# Substitutions in a minibinder against a Moorella acyltransferase

The binder covers a largely helical, hydrophobic surface of 1-acyl-sn-glycerol-3-phosphate acyltransferase from Moorella. Phenylalanines run along this surface beside a tryptophan and several aliphatic side chains, with a few basic residues around them.

Target sequence: MKICLAVRMGICPHQKVPFLAEPYFRRILQVFYQFAKFVCYLFLRFFCRWEVQGRENFPLEGPVIVIANHISYLDPVAVGVAAPRTVRFMAKEELFHIPVVNWIIKGLHAFPVRRGRSDRAALKAALEVLQDGQVLGMFPEGTRSKDGRLLPFQHGAALLALKTGAPLLPVAVKNTNRVFRGGRIKVIIGRPLKFETAGPSTPQQVQDLTVAAYQAVAKMLA

The minibinder has 86 residues and meets the target with three helices.

Starting design: HDMSPEEEVEYARMQFEFLALMLKFLNDEDRKKIARDIAELFANSDEAYQIMLDAARVLMGEDELMSEFLDILEEAYKEVKKEKNQ

Predicted complex (target, then binder):
Amino acid sequence: MKICLAVRMGICPHQKVPFLAEPYFRRILQVFYQFAKFVCYLFLRFFCRWEVQGRENFPLEGPVIVIANHISYLDPVAVGVAAPRTVRFMAKEELFHIPVVNWIIKGLHAFPVRRGRSDRAALKAALEVLQDGQVLGMFPEGTRSKDGRLLPFQHGAALLALKTGAPLLPVAVKNTNRVFRGGRIKVIIGRPLKFETAGPSTPQQVQDLTVAAYQAVAKMLA
Amino acid sequence: HDMSPEEEVEYARMQFEFLALMLKFLNDEDRKKIARDIAELFANSDEAYQIMLDAARVLMGEDELMSEFLDILEEAYKEVKKEKNQ
């Protein structure tokens, strides 16, 4: 016999944990993580003239490194909703303490990184995502482009791709910096970039893959 | 960092409050489309659907627009389930 949530939660405003079995409690949380992503989709669909191209190009299984240009705080939402799989972005740890932002980044399954910590901790977290066969989301520009021009790419995504063999998937994001200004938000998913994974990567291989990634995103932005 | 039970309730409440805010700016046709989309999202798990619906009723019980929307959602869910059973 199912007990309605009103009975389970309404006995006490402060929610008594022993009242609910712990496995049921975790199911409630997972329902609302999935629902948060869907609420973000509804916003994009009904308020942002949402459009996605190339969704069929997204690898459906195995680790993937998504690389996208960055022009707005909305970009992880746009990419995450466009993808057919959960895309895990890094988010600064302090963002998890801001209620509305925490709601969004947890629905996207973002993982925290701490400013001022060594790059080793961020790299380790990224490698774990890929080793678990999940999708890693990255913005290789390292910052948001204030004028919308594509900035030079840092090497992190190429290094991870060459180290793990995970496909590097270029994604272009348009107009996320023009919400409510008549622009249609558009996400273009390109084809996975091909590269060779024989032995340890060389600096030249990292540079070549970074250039290829930049060119793929730039072409879709044109 | 795991959320406390109280934080989890507020996590759910914020979602419904944002949804209610969006509904204020949408016409009845769009509200029906949203209800259908939510019903489709939950069509494969009656348990997940009931958890979401019960939470919405408890947390947003004094919001008239949300209460009307949830009635529309219940009808949409019945329709989606009937179609999937055929």
């Amino acid at each position: 016999m199912k007990i309605c949530l009103a009975v389970r939660m309404g006995i006490c405003p402060h929610q008594k944990v022993p009242f609910l079995a712990e496995p049921y409690f975790r199911r409630i949380l997972q329902v609302f993580y999935q629902f948060a992503k869907f609420v973000c989709y509804l916003f994009l669909r009904f308020f942002c003239r949402w459009e996605v191209q190339g969704r069929e190009n997204f690898p459906l299984e195995g680790p993937v490194i998504v690389i996208a240009n960055h022009i707005s705080y909305l970009d992880p939402v746009a990419v995450g909703v466009a993808a057919p799989r959960t895309v895990r972005f890094m988010a600064k740890e302090e963002l998890f303490h801001i209620p509305v932002v925490n709601w969004i980044i947890k629905g996207l399954h973002a993982f925290p990184v701490r400013r001022g910590r060594s790059d080793r901790a961020a790299l380790k977290a990224a490698l774990e995502v890929l080793q678990d066969g999940q999708v890693l989301g990255m913005f290789p520009e390292g910052t948001r482009s204030k004028d919308g021009r594509l900035l030079p790419f840092q090497h992190g995504a190429a290094l991870l791709a060459l180290k793990t063999g995970a496909p590097l998937l270029p994604v272009a994001v348009k107009n996320t910096n023009r919400v409510f200004r008549g622009g249609r938000i558009k996400v273009i998913i390109g084809r996975p970039l091909k590269f060779e994974t024989a032995g340890p990567s060389t600096p030249q291989q990292v540079q070549d893959l970074t250039v290829a990634a930049y060119q793929a995103v730039a072409k879709m932005l044109a | 960092h795991d959320m406390s039970p109280e934080e989890e309730v507020e996590y759910a409440r914020m979602q419904f409050e944002f949804l209610a805010l969006m509904l204020k700016f949408l016409n009845d046709e769009d509200r029906k489309k949203i209800a259908r989309d939510i019903a489709e999202l939950f069509a494969n798990s009656d348990e997940a659907y009931q958890i979401m619906l019960d939470a919405a009723r408890v947390l947003m019980g004094e919001d008239e627009l949300m209460s009307e929307f949830l009635d529309i959602l219940e009808e949409a869910y019945k329709e989606v389930k009937k179609e999937k059973n055929q």

All complexes described here are computer models, so every outcome is a prediction rather than a measurement. Each step alters the current lead, the highest-ranked design so far, and is compared with it.

## Step 1: A12F

With A12F in helix 1, the variant ranks far lower, and the starting design remains the lead. The alanine rests against target F32, whereas the variant cannot be placed reliably on the target. A phenylalanine ring probably needs more room than this close approach allows.

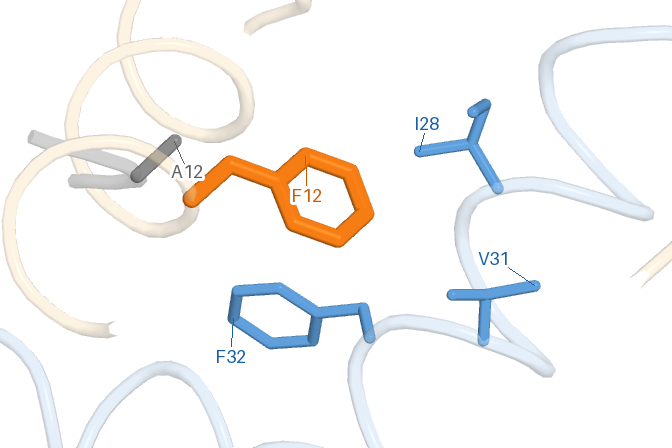
A12F is shown near target I28, V31 and F32, with the old side chain in gray, the new one in orange and the target's residues in blue. Only one of the repeated predictions is pictured each time, with dashes for its possible hydrogen bonds; only those that persist from model to model count as bonds in the text.

## Step 2: D46Y+I51R

The helix 3 pair D46Y+I51R ranks lower and is dropped. Binder D46 has no consistent partner, while I51 lies against target Y24, I28 and V31. The variant's placement is uncertain. Putting a charge in that nonpolar patch is a plausible cost, although the two substitutions cannot be separated.

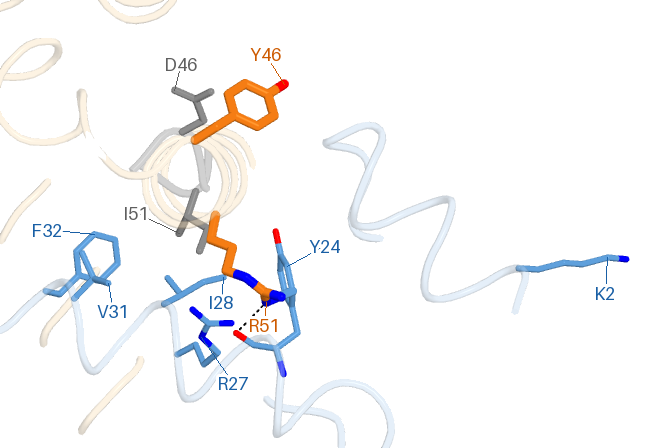
D46Y+I51R is shown with target residues including Y24, R27, I28 and V31.

## Step 3: D30R

D30R, in helix 2, ranks higher and becomes the current lead. Both aspartate and arginine touch target F46, but the longer arginine may cover the ring better. Binder K33 now reaches that ring too. It also comes near the like charge of target R45, apparently a tolerable cost.

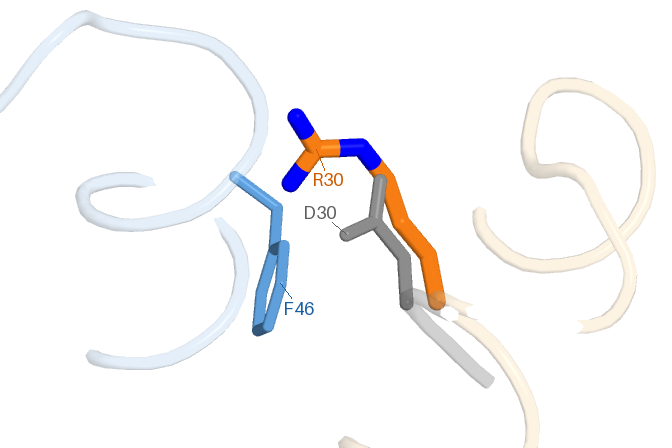
D30R appears beside target F46.

## Step 4: Y11N

Y11N in helix 1 ranks far lower, so tyrosine stays. It contacts target F32, Y33, W103 and K106 and hydrogen-bonds to the target backbone at W103 and G107. No dependable complex emerges with asparagine, which is probably too short and polar to bridge these two stretches of the target.

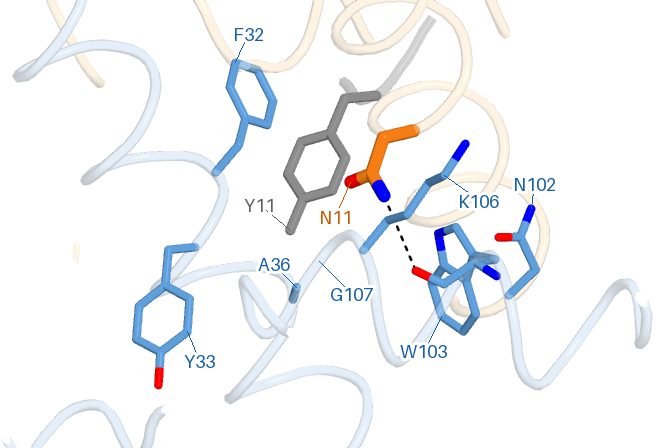
Y11N is drawn among target residues including F32, Y33, W103, K106 and G107.

## Step 5: I38V

The helix 2 substitution I38V ranks lower and is not kept. Isoleucine reaches target F35, F38 and L42, while valine retains only the phenylalanines. The binder also shifts, parting its K33 from target F46 and its E47 from target R27. A single methylene group thus seems to influence how the whole binder sits.

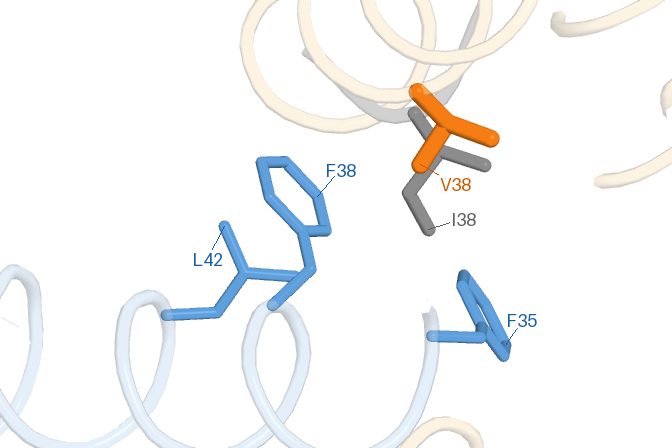
I38V is shown with target F35, F38 and L42.

## Step 6: F18L

Introducing F18L in helix 1 sends the design far lower in rank, and the lead is unchanged. The phenylalanine nestles among target V39, F43 and W103, but the leucine variant has no well-defined position on the target. Though hydrophobic, leucine may lack the reach and flat face that suit this aromatic site.

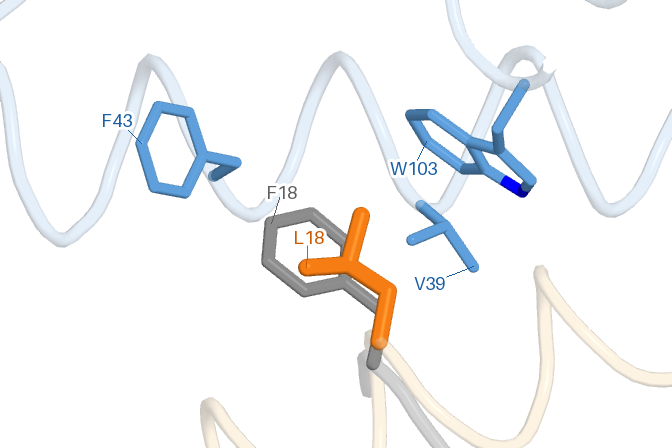
F18L is shown with target V39, F43 and W103.

## Step 7: Q15P

Q15P, also in helix 1, ranks far lower and is discarded. Glutamine touches target F32, F35, A36 and W103, forming hydrogen bonds to the target backbone at F32 and A36. The proline variant yields no trustworthy arrangement. Proline cannot donate these bonds and tends to distort helices, and either effect could explain the result.

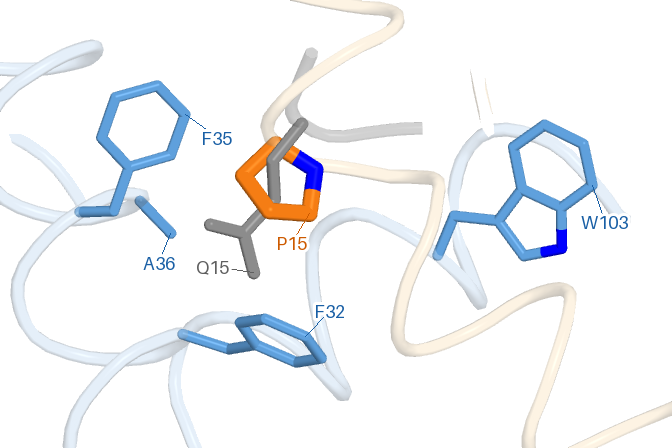
Q15P appears with target F32, F35, A36 and W103.

## Step 8: I34M

With I34M in helix 2, the design ranks higher, and the lead now carries D30R+I34M. Methionine keeps the isoleucine's partners, target L42 and F46. Binder L26 gains contact with target F46, while binder M3 and I38 lose target L29 and F35, respectively. These mixed changes do not settle the cause, but a flexible, unbranched chain may fit more comfortably here.

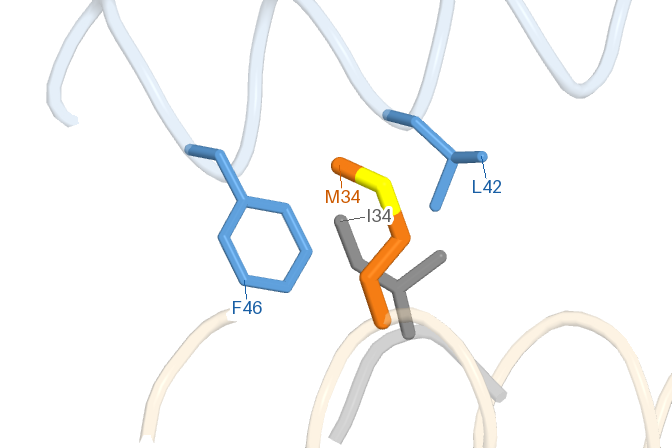
I34M is drawn beside target L42 and F46.

## Step 9: E8Y+I51F

E8Y+I51F, spanning helices 1 and 3, ranks far lower and is set aside. In the lead, binder E8 lies against target F25 and L29, and binder I51 against target Y24, I28 and V31. The variant's contacts cannot be assigned with confidence. Either new ring could cause crowding, though the loss with D46Y+I51R also casts suspicion on position 51.

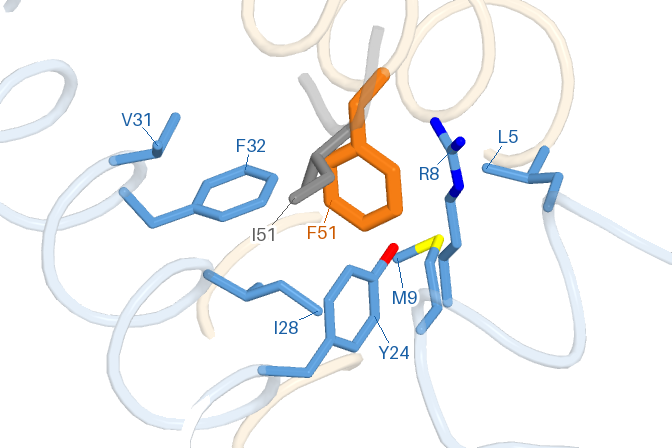
I51F is shown with target residues including Y24, I28, V31 and F32.

## Step 10: M14Y+Q15N

The adjacent helix 1 substitutions M14Y+Q15N rank higher, and both join the lead. Tyrosine takes over the methionine's contacts with target P99, V100 and W103. Asparagine gives up target F32 but still touches F35, A36 and W103 and keeps the hydrogen bond to the A36 backbone.

Elsewhere, binder Y11, I38 and I51 gain target A36, F35 and F32, respectively, while binder E47 loses its packing against target R27. A broader side chain at 14 and a shorter one at 15 may let the binder settle more snugly, but neither can be credited alone.

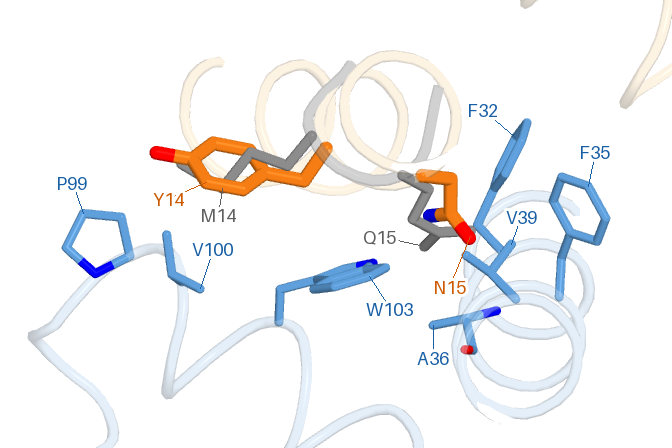
M14Y+Q15N appears with target residues including F35, A36, P99, V100 and W103.

## Step 11: E8H

E8H in helix 1 leaves the ranking about level, and the lead keeps glutamate. Histidine preserves the contact with target L29 and adds target F25. Touching more of the target does not necessarily improve predicted binding.

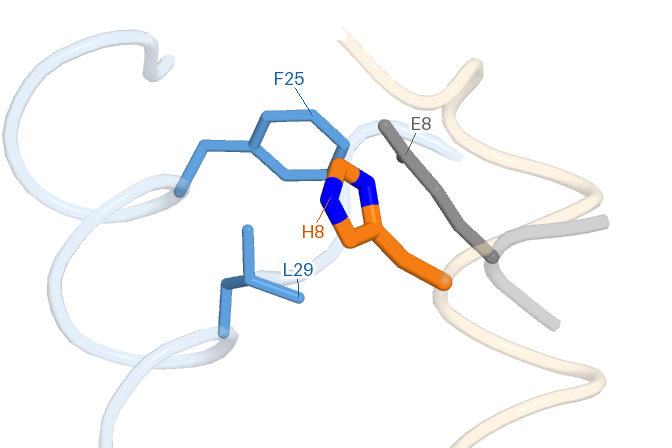
E8H is shown beside target F25 and L29.

## Step 12: P5E+V58E

P5E+V58E, in helices 1 and 3, ranks about the same and is not adopted. Binder P5 touches target K2, whereas its replacement has no regular partner. Binder V58 rests on target M9 and I11, whereas glutamate only grazes target L5. Binder I51 also loses target F32. The even result suggests that these contacts contribute little, unless the substitutions offset each other.

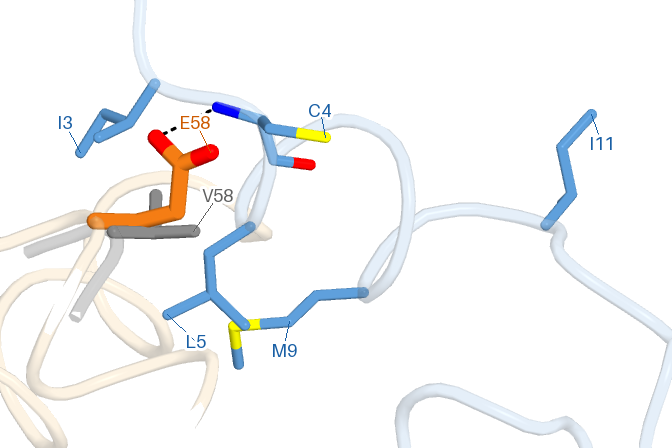
V58E is drawn with target residues including L5, M9 and I11.

## Step 13: F18L

Made in a lead that has since acquired I34M and M14Y+Q15N, F18L ranks lower and is again rejected. Phenylalanine spans target V39, F43 and W103, while leucine reaches only W103. This supports the idea that the site needs the ring's reach. The loss is milder than in step 6, so its size appears to depend on the surrounding sequence.

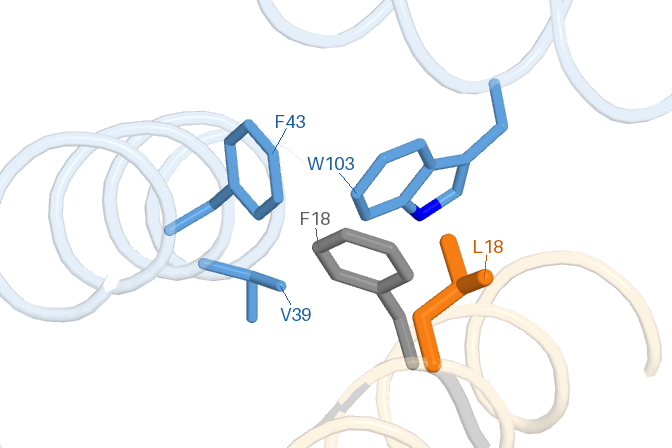
F18L appears among target V39, F43 and W103.

## Step 14: F25L

The ranking is essentially unchanged by F25L, at the end of binder helix 1, and the lead stays as it is. Both side chains lie against target F47. Unlike position 18, this position seems to be served equally well by an aliphatic group.

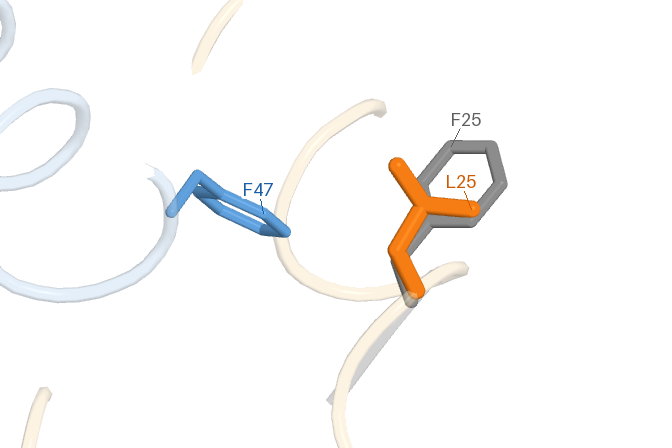
F25L is shown next to target F47.

## Step 15: R13K

R13K in helix 1 ranks on a par with the lead and is not carried forward. Neither residue makes lasting contact with the target, and both are positively charged, which is consistent with the neutral result.

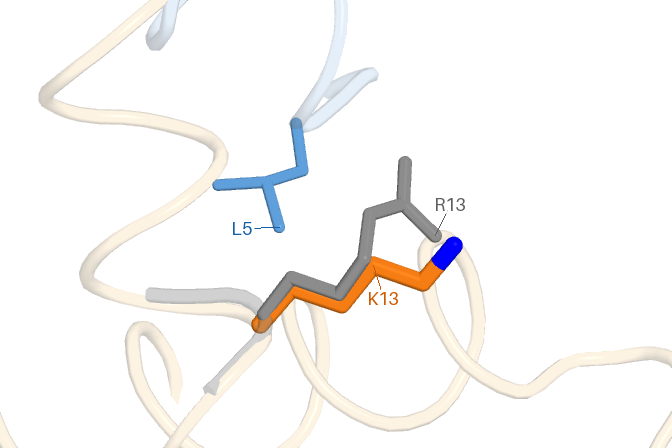
R13K is drawn with target L5.

## Step 16: M34W

M34W in helix 2 ranks far lower, so methionine remains. Tryptophan retains target L42 and F46 and adds F47, but neighboring contacts suffer. Binder M22 loses target L42, binder L26 loses target F47, and binder R30 loses its hydrogen bond to the backbone of target F46. The rigid, bulky indole probably displaces side chains that methionine accommodates.

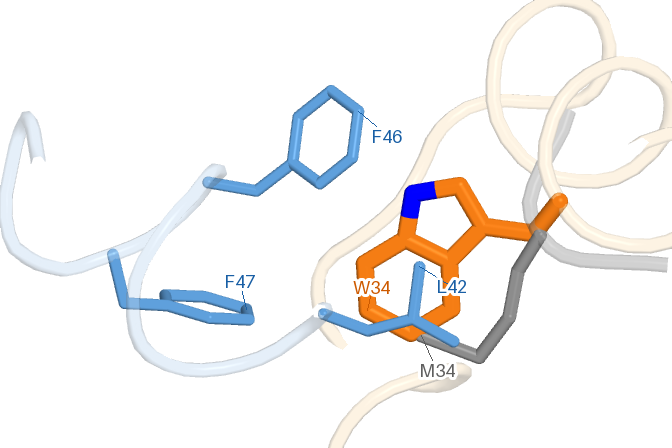
M34W appears with target L42, F46 and F47.

## Step 17: I38T+F42A

Combining I38T+F42A in helix 2 gives a variant that ranks far lower, and neither substitution is kept. In the lead, binder I38 contacts target F35 and L42, and binder F42 contacts target V31 and F35. The variant has no reliable placement. Both substitutions remove nonpolar surface around target F35, a likely cause, although their shares are unknown.

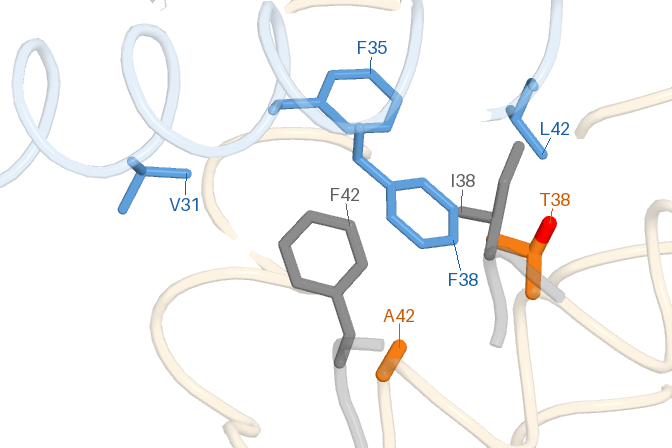
I38T+F42A is overlaid on the lead's pose, with target V31, F35, F38 and L42.

## The resulting design: M14Y+Q15N+D30R+I34M

The best design overall carries M14Y+Q15N+D30R+I34M. It ranks far higher than the start, and its interface is predicted with confidence.

Final sequence: HDMSPEEEVEYARYNFEFLALMLKFLNDERRKKMARDIAELFANSDEAYQIMLDAARVLMGEDELMSEFLDILEEAYKEVKKEKNQ

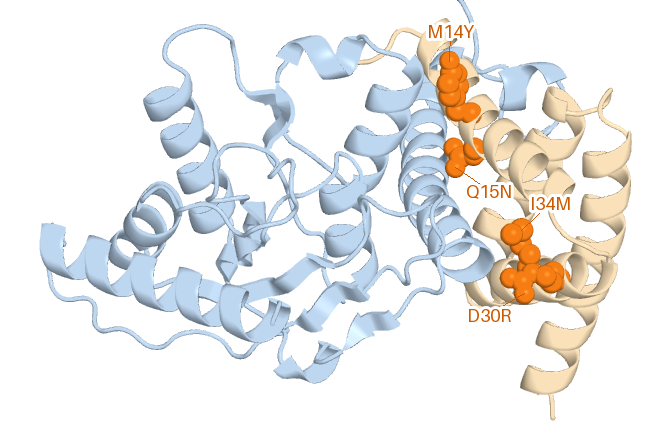
The whole final complex shows the target in pale blue and the binder in pale orange, with side chains that differ from the start as orange spheres.

## What this target wants from a binder

The predictions favor aromatic side chains on helix 1 around target W103, particularly tyrosine at binder position 11 and phenylalanine at 18. Tyrosine at 14 and asparagine at 15 are favored as a pair, with the amide hydrogen-bonding to the target backbone. At position 12, facing target F32, a small alanine fares much better than a ring.

On helix 2, the models prefer long, flexible side chains near target F46: arginine at 30 and methionine at 34. They also favor isoleucine at 38. Keeping phenylalanine at 42 and isoleucine at 51 in helix 3 looks prudent, though that evidence comes only from paired substitutions. Binder positions 8, 13 and 25, and 5 and 58 together, tolerate some change.

The changes to avoid, by these predictions, are shrinking the anchors at 11, 18 and 38, placing large rings at 12 or 34, and putting proline at 15. This hydrophobic surface is expected to reward side chains whose size and shape fit each site and leave neighboring contacts intact.